The target is a Rap1a immunity protein domain-containing protein from Serratia.

Target sequence: MMKMLFMGTMSLIALSFSSMAFADANLTNPTGEDLVNWDNAAKRVLSGKQAGDDSDLAWVSAGFISGIVSANNGVTFCTKSKVSLLQSSAVVRKYLDDNPGKWKERAGVIINNAMSESFPCYEYIPKRN

Starting minibinder sequence: SQKLSKSQKGSIAFKLYVLYGAYPDASLDDIADKAFDLSKDVDFDDELKEKIKKAFKKAVKDGDDNVGLALLKELMKV

The predicted pose of the binder on its target:
């Protein structure tokens, strides 16, 4: 069995992959804008309106947010009860919508700040204005 | 019954995962029925629904702390 068709298909797939890489998934250094784009994809999936890579981006959002929450809950923010992904995502999205000037900042920092604002660890410590 | 695309399987798995986390007191059958209602791009027959429910229940049983990964794995087998 010859694999010559496989060699031809690999060339076409490589060209398509290069085109799909224009946006760079930003999995190494995602930003607030990436969080917004991922959240939009997740909402399209939840409403049955997914297209393109929406399913993949929805799972990227779930994993990234869940990873930061797992690492930092009880350290930089303190939920009193278990917080669902849906609730965490809503807290993060509200923070981004309220702070459009921060969309170029690192996604992990944004998630931690959003969660810290909503779930502070020490109630008697005064918040700054 | 309709063959699910990879994207459809991923989307259904994502709905199951989100709903499973959001409704800790709901039965797995009720969570699955909600996910079917949200999956407007799929025409579910009873056989497909039962395959997905079986995969969901297996993922919850076997996934321990990694239900999300277990869901992805089991839904890809459907």
């Amino acid at each position: 069995m010859m694999k010559m068709l496989f060699m031809g298909t690999m060339s076409l797939i490589a060209l398509s992959f290069s085109s799909m890489a224009f946006a760079d998934a930003n999995l190494t250094n995602p930003t607030g804008e990436d969080l917004v784009n991922w959240d939009n994809a997740a909402k399209r999936v939840l409403s049955g309106k997914q297209a393109g890579d929406d399913s993949d981006l929805a799972w990227v959002s779930a994993g990234f947010i869940s990873g930061i929450v797992s690492a930092n809950n009880g350290v930089t923010f303190c939920t009193k009860s278990k917080v669902s992904l849906l609730q965490s995502s809503a807290v993060v999205r509200k923070y981004l919508d309220d702070n459009p000037g921060k969309w170029k900042e690192r996604a992990g920092v944004i998630i931690n700040n959003a969660m810290s604002e909503s779930f502070p660890c020490y109630e008697y410590i005064p918040k700054r204005n | 019954s309709q063959k699910l695309s990879k994207s459809q399987k991923g989307s259904i798995a994502f709905k199951l995962y989100v709903l499973y986390g959001a409704y800790p007191d709901a039965s797995l059958d009720d969570i699955a029925d909600k996910a079917f209602d949200l999956s407007k791009d799929v025409d579910f027959d009873d056989e497909l629904k039962e395959k997905i429910k079986k995969a969901f229940k297996k993922a919850v049983k076997d996934g321990d702390d990694n239900v999300g990964l277990a869901l992805l794995k089991e839904l890809m087998k459907v």

All structures and effects on binding described here are a model's predictions, plausible estimates rather than measurements.

## Step 1: S11→H, A13→W, K40→Q

In the binder's first helix, S11 lay against target Q50 and hydrogen-bonded to S55, while A13 grazed target W59. Loop residue K40 brushed target S47 and G48. With all three replaced, predicted binding deteriorated sharply from that of the starting design, the first parent. The variant could not be placed reliably on the target. The larger rings may have crowded the interface.

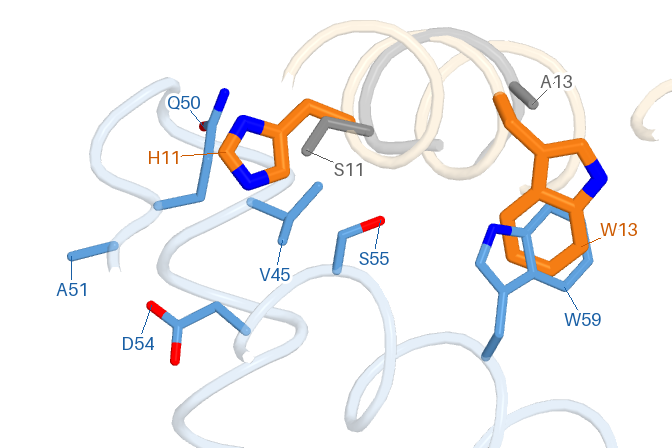
S11→H and A13→W overlaid on the parent's pose near target Q50, S55 and W59, with old side chains gray, new ones orange and target residues blue. Dashes in these pictures mark polar contacts in a single prediction; only those that persist from model to model count as bonds in the text.

## Step 2: S39→Q

Binder loop residue S39 had no stable contact with the target. Following S39→Q, predicted binding was enhanced, and the variant became the parent. The glutamine only grazed target Q50. Binder K15 now packed against target V45, while binder D41 lost its hydrogen bond to Q50. These small shifts did not clearly explain the gain.

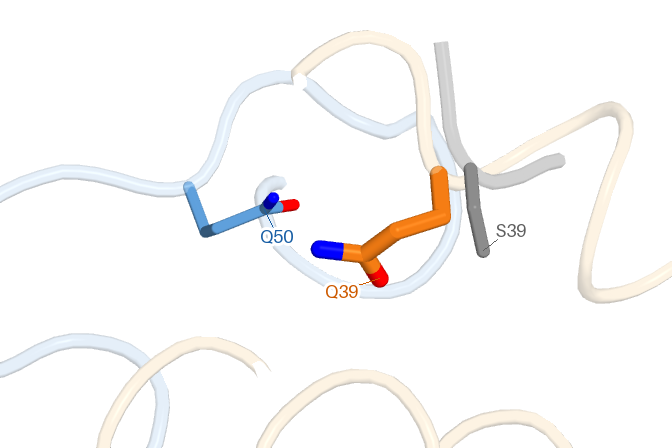
S39→Q beside target Q50.

## Step 3: F14→L

F14, in the binder's first helix, nestled among target A42, V45, L46, A58 and W59. The F14→L form was predicted to grip the target far less tightly and was discarded. Leucine no longer reached A42, and binder K15 lost its packing against V45. This hydrophobic pocket probably needed the size and flat face of a phenyl ring.

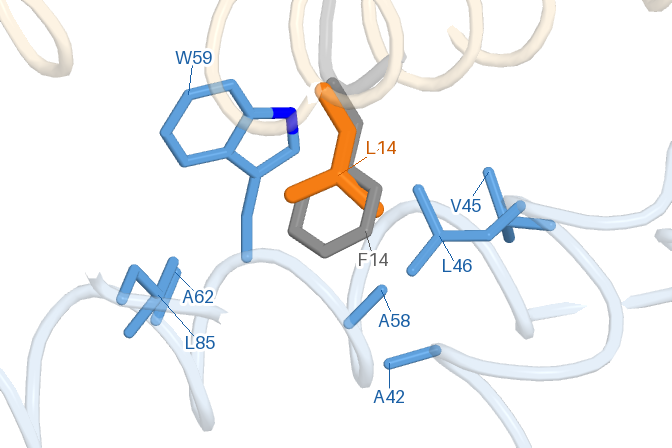
F14→L among target A42, V45, L46, A58 and W59.

## Step 4: L19→F, G21→D, A22→D

Farther along that helix, L19 made no lasting contact, G21 skimmed target S84, and A22 rested on target L86. Placed in the parent, these substitutions shifted predicted binding favorably, and all were carried forward.

F19 packed against target L46. D21 formed a salt bridge and a backbone hydrogen bond with target K82, lay against S84 and hydrogen-bonded to the backbone of L85. D22 kept the L86 contact and hydrogen-bonded to S84. Added hydrophobic cover and polar pairing could each have helped.

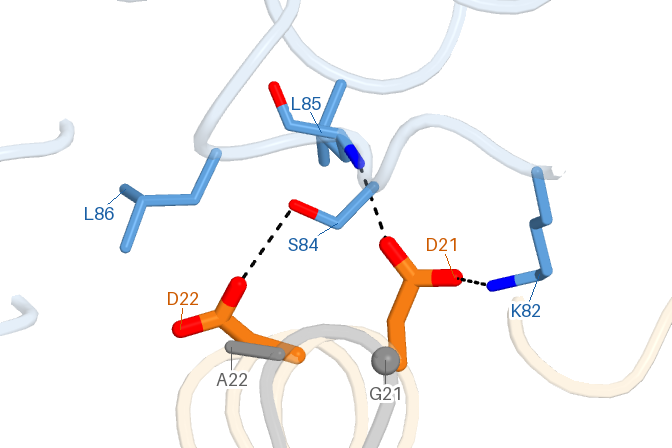
G21→D and A22→D beside target K82, S84, L85 and L86.

## Step 5: S11→D, K15→L, Y17→F

Binder S11 touched target Q50 and S55, K15 packed on target V45 and hydrogen-bonded to its backbone, and Y17 lay against target W59 and L85. On substitution, modelled binding deteriorated, so the parent was kept.

D11 added hydrogen bonds to Q50 and S55, and L15 traded the backbone bond for packing on target L46. However, F17 lost L85, and binder V18 lost L46. The lost packing may have outweighed the new bonds.

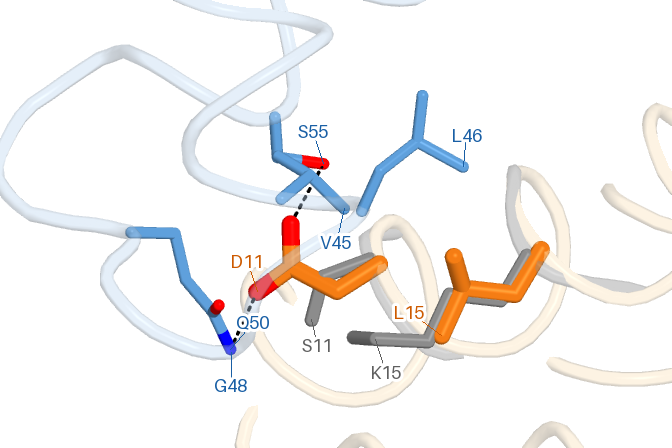
S11→D and K15→L near target V45, L46, Q50 and S55.

## Step 6: S7→D, G10→S, K15→L

Early in the first helix, binder S7 grazed target G52 and S55, and G10 made a backbone hydrogen bond to target W59. K15 engaged target V45. Following the substitutions, predicted binding was essentially unaltered, and the parent stayed.

D7 remained peripheral, S10 added a hydrogen bond to S55, and L15 packed on V45 and L46. Among other shifts, binder Y17 lost target L85 and V18 lost L46, so gains and losses may have cancelled.

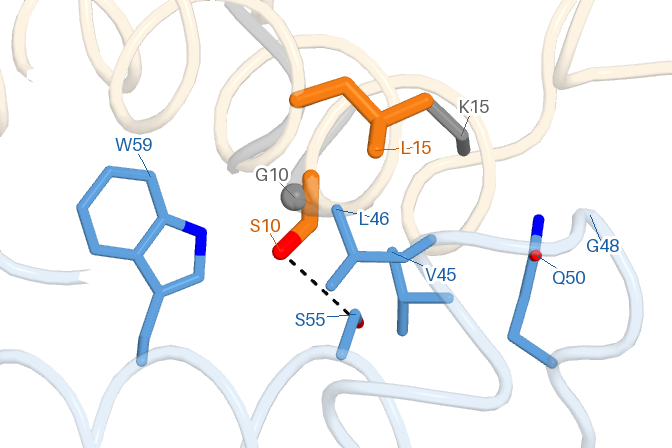
G10→S and K15→L near target V45, L46, S55 and W59.

## Step 7: L38→V

L38, in the binder's second helix, lightly touched target L46, S47 and G48. The L38→V form was expected to grip about as tightly as the parent and was not adopted. Valine packed on S47, while binder F19 lost L46. This edge position apparently tolerated a shorter side chain.

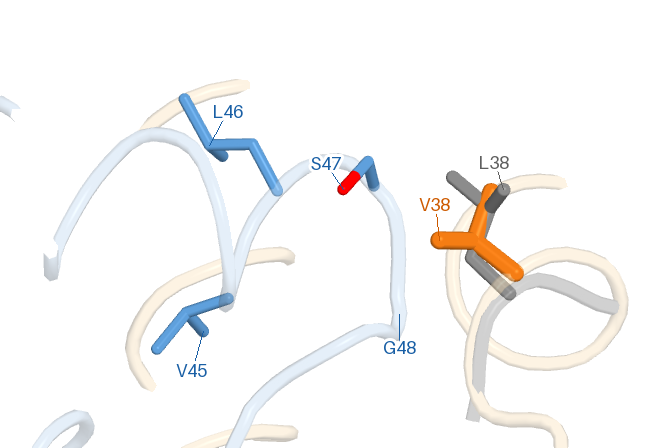
L38→V beside target L46, S47 and G48.

## Step 8: S11→D, K15→L, L38→V

The parent's S11 met target Q50 and S55, K15 met V45, and L38 skirted L46 through G48. Together, the substitutions left predicted binding about where it was, and the parent remained.

D11 and L15 repeated their contacts from step 5, and V38 packed on target L46 and S47. The extra hydrogen bonds brought no net benefit, perhaps because polar groups must shed water to form them. The comparison also cast suspicion on Y17→F in step 5, without isolating it.

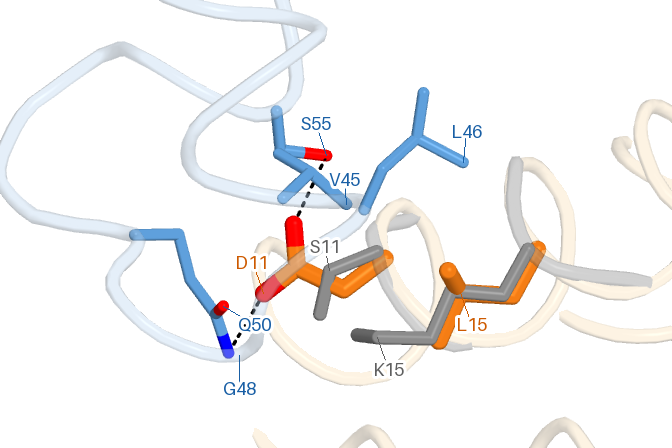
S11→D and K15→L with target V45, L46, Q50 and S55.

## Step 9: V18→F, L38→G, L72→Q

Binder V18 packed against target L46 and L86, L38 brushed L46 through G48, and L72, in the fourth helix, lay on target W59. With these changes, predicted binding deteriorated, and the variant was dropped.

F18 additionally reached target L85, but binder Y17 lost that contact and K15 lost its hydrogen bond to V45. G38 barely met the target, and Q72 still touched W59. Crowding by phenylalanine, a helix loosened by glycine, or a polar amide against tryptophan could each have contributed.

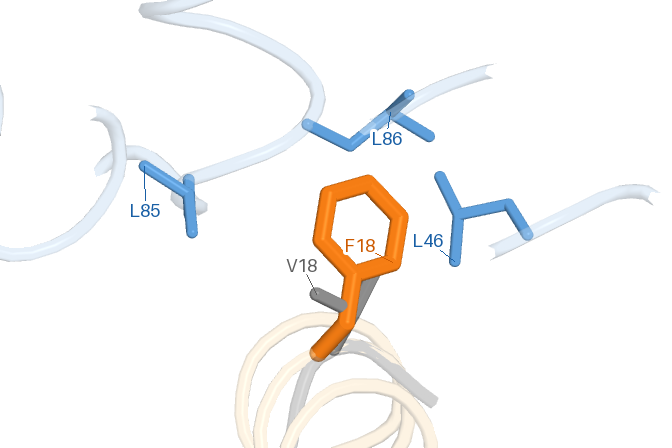
V18→F among target L46, L85 and L86.

## Step 10: K15→I, D21→E, D22→E

Binder K15 engaged target V45, D21 contacted K82, S84 and L85, and D22 contacted S84 and L86. Following the substitutions, computed binding was little changed, and the parent was retained.

I15 packed on V45 and L46. Both glutamates kept their predecessors' hydrogen bonds to S84 or L85, but E21 lost K82. The salt bridge therefore seemed dispensable, unless new packing compensated for it.

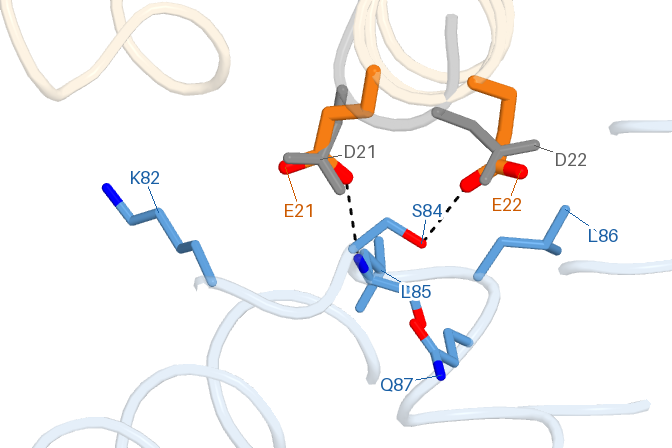
D21→E and D22→E beside target K82, S84, L85 and L86.

## Step 11: K15→L, D22→E, Q39→M

In the parent, K15 touched target V45, D22 touched S84 and L86, and Q39 grazed Q50. The substituted form was predicted to grip less tightly and was set aside.

L15 and E22 made the same contacts as before, and M39 only grazed Q50. Since K15→L and D22→E had been tolerated in other combinations, losing the polar glutamine was the likeliest cause, though its slight contact offered little explanation.

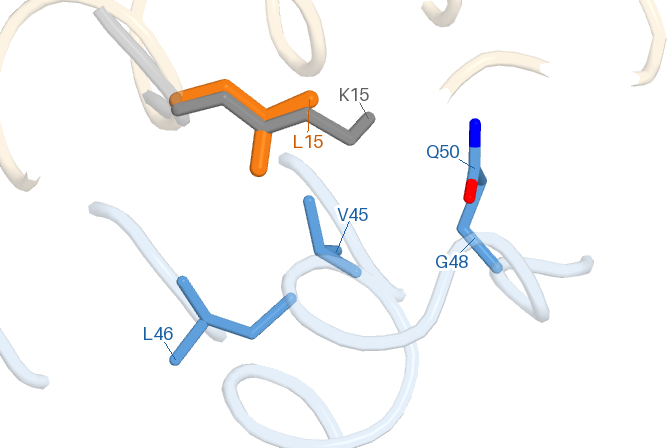
K15→L near target V45 and L46.

## Step 12: D22→Y

Binder D22 hydrogen-bonded to target S84 and packed against S84 and L86. D22→Y left predicted binding roughly where it was and was not kept. Tyrosine retained only L86. Either the hydrogen bond contributed little, or the ring's contact with leucine made up for it.

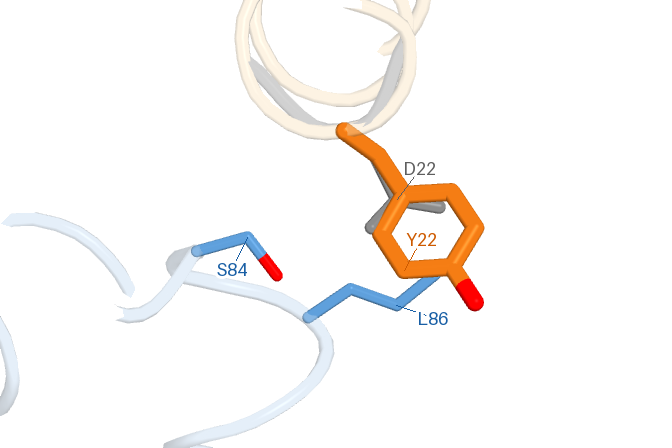
D22→Y beside target S84 and L86.

## Step 13: K40→N

Binder K40 made glancing contact with target S47 and G48. With K40→N, modelled binding held steady, and the parent stood. Asparagine was equally peripheral, although binder D41 regained its hydrogen bond to target Q50. The positive charge here appeared unimportant.

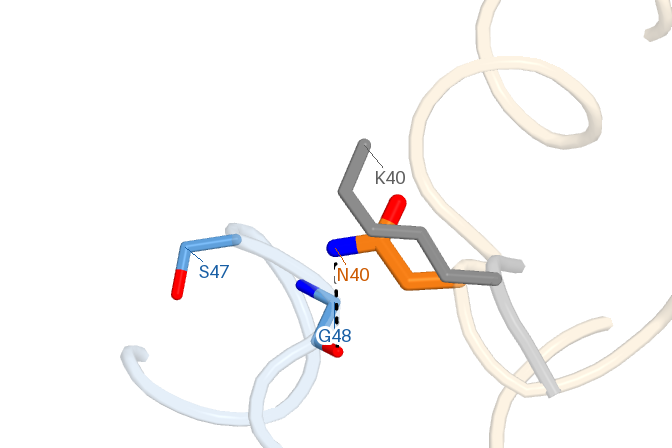
K40→N beside target S47 and G48.

## Step 14: F14→H, D22→E, D41→W

Binder F14 filled the pocket between target A42 and W59, D22 met S84 and L86, and loop residue D41 grazed Q50. Following the substitutions, predicted binding was reduced, and the variant was rejected.

H14 touched the same residues as phenylalanine, E22 kept its bond to S84, and W41 made no stable contact. Burying a polar ring among hydrophobic side chains was a plausible cost, although D41→W may have contributed.

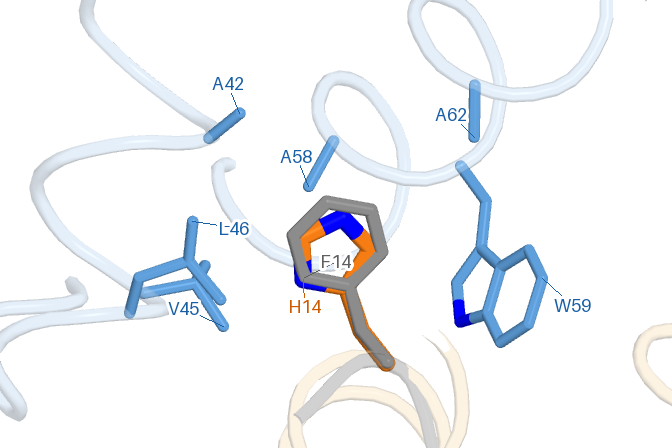
F14→H among target A42, V45, L46, A58 and W59.

## Step 15: K15→E, D21→E, L72→I

Binder K15 hydrogen-bonded to the backbone of target V45, D21 paired with target K82, and L72 packed on target W59. This form was predicted to grip far less tightly and was not retained.

E15 lay against V45 and L46, E21 lost K82, and I72 still touched W59. D21→E had been tolerated in step 10, which pointed toward the other substitutions. A carboxylate is poorly suited to nonpolar side chains and backbone carbonyls, and branched isoleucine may have fitted differently from leucine.

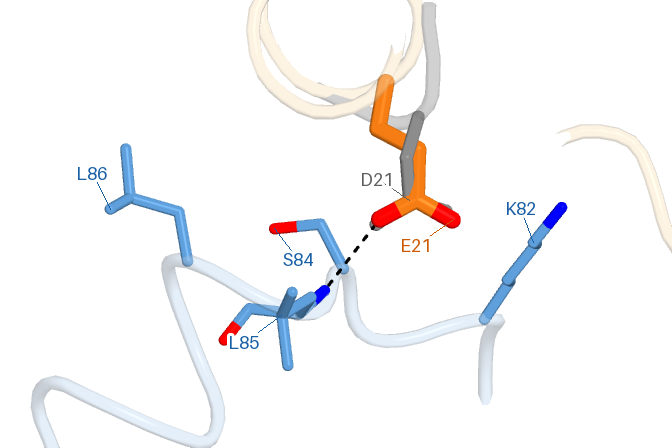
D21→E near target K82, S84, L85 and L86.

## Step 16: A13→L

Binder A13 only just reached target W59. Placed in the parent, A13→L shifted predicted binding unfavorably and was dropped. Leucine packed on W59, but binder Y17 lost target L85. Together with step 1, this suggested little room for bulk at position 13.

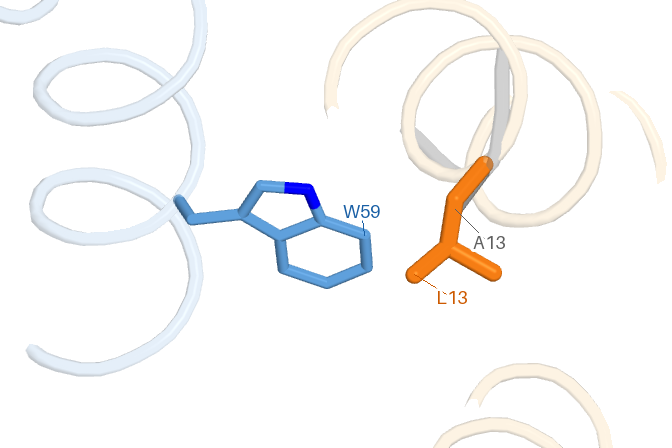
A13→L beside target W59.

## The resulting design

The best design was the parent established in step 4, carrying L19→F, G21→D, A22→D and S39→Q. It was predicted to bind far better than the starting design, with a confidently modelled interface.

Final sequence: SQKLSKSQKGSIAFKLYVFYDDYPDASLDDIADKAFDLQKDVDFDDELKEKIKKAFKKAVKDGDDNVGLALLKELMKV

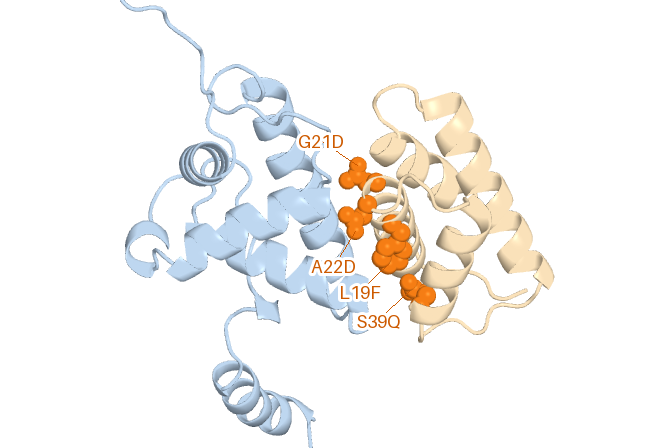
The final complex, with the target pale blue, the binder pale orange and side chains that differ from the start shown as orange spheres.

## What the target wants

The predictions favored an interface carried by the binder's first helix and anchored by F14 in the pocket of target A42, V45, L46, A58 and W59. Around it, binder Y17 and L72 covered target W59, while V18 and F19 covered L46. Variants altering positions 14, 17, 18 or 72 all fared worse, though only position 14 was changed alone.

The favored design also had aspartates at binder positions 21 and 22, facing target K82 through L86, and glutamine at 39. Position 22 accepted tyrosine, position 15 tolerated leucine or isoleucine in combinations, and positions 38 and 40 accepted modest changes.

The predictions argued against leucine at position 14 and bulk at 13, and more tentatively against a polar ring at 14 or a negative charge at 15. Extra hydrogen bonds to target Q50 and S55 brought no predicted gain.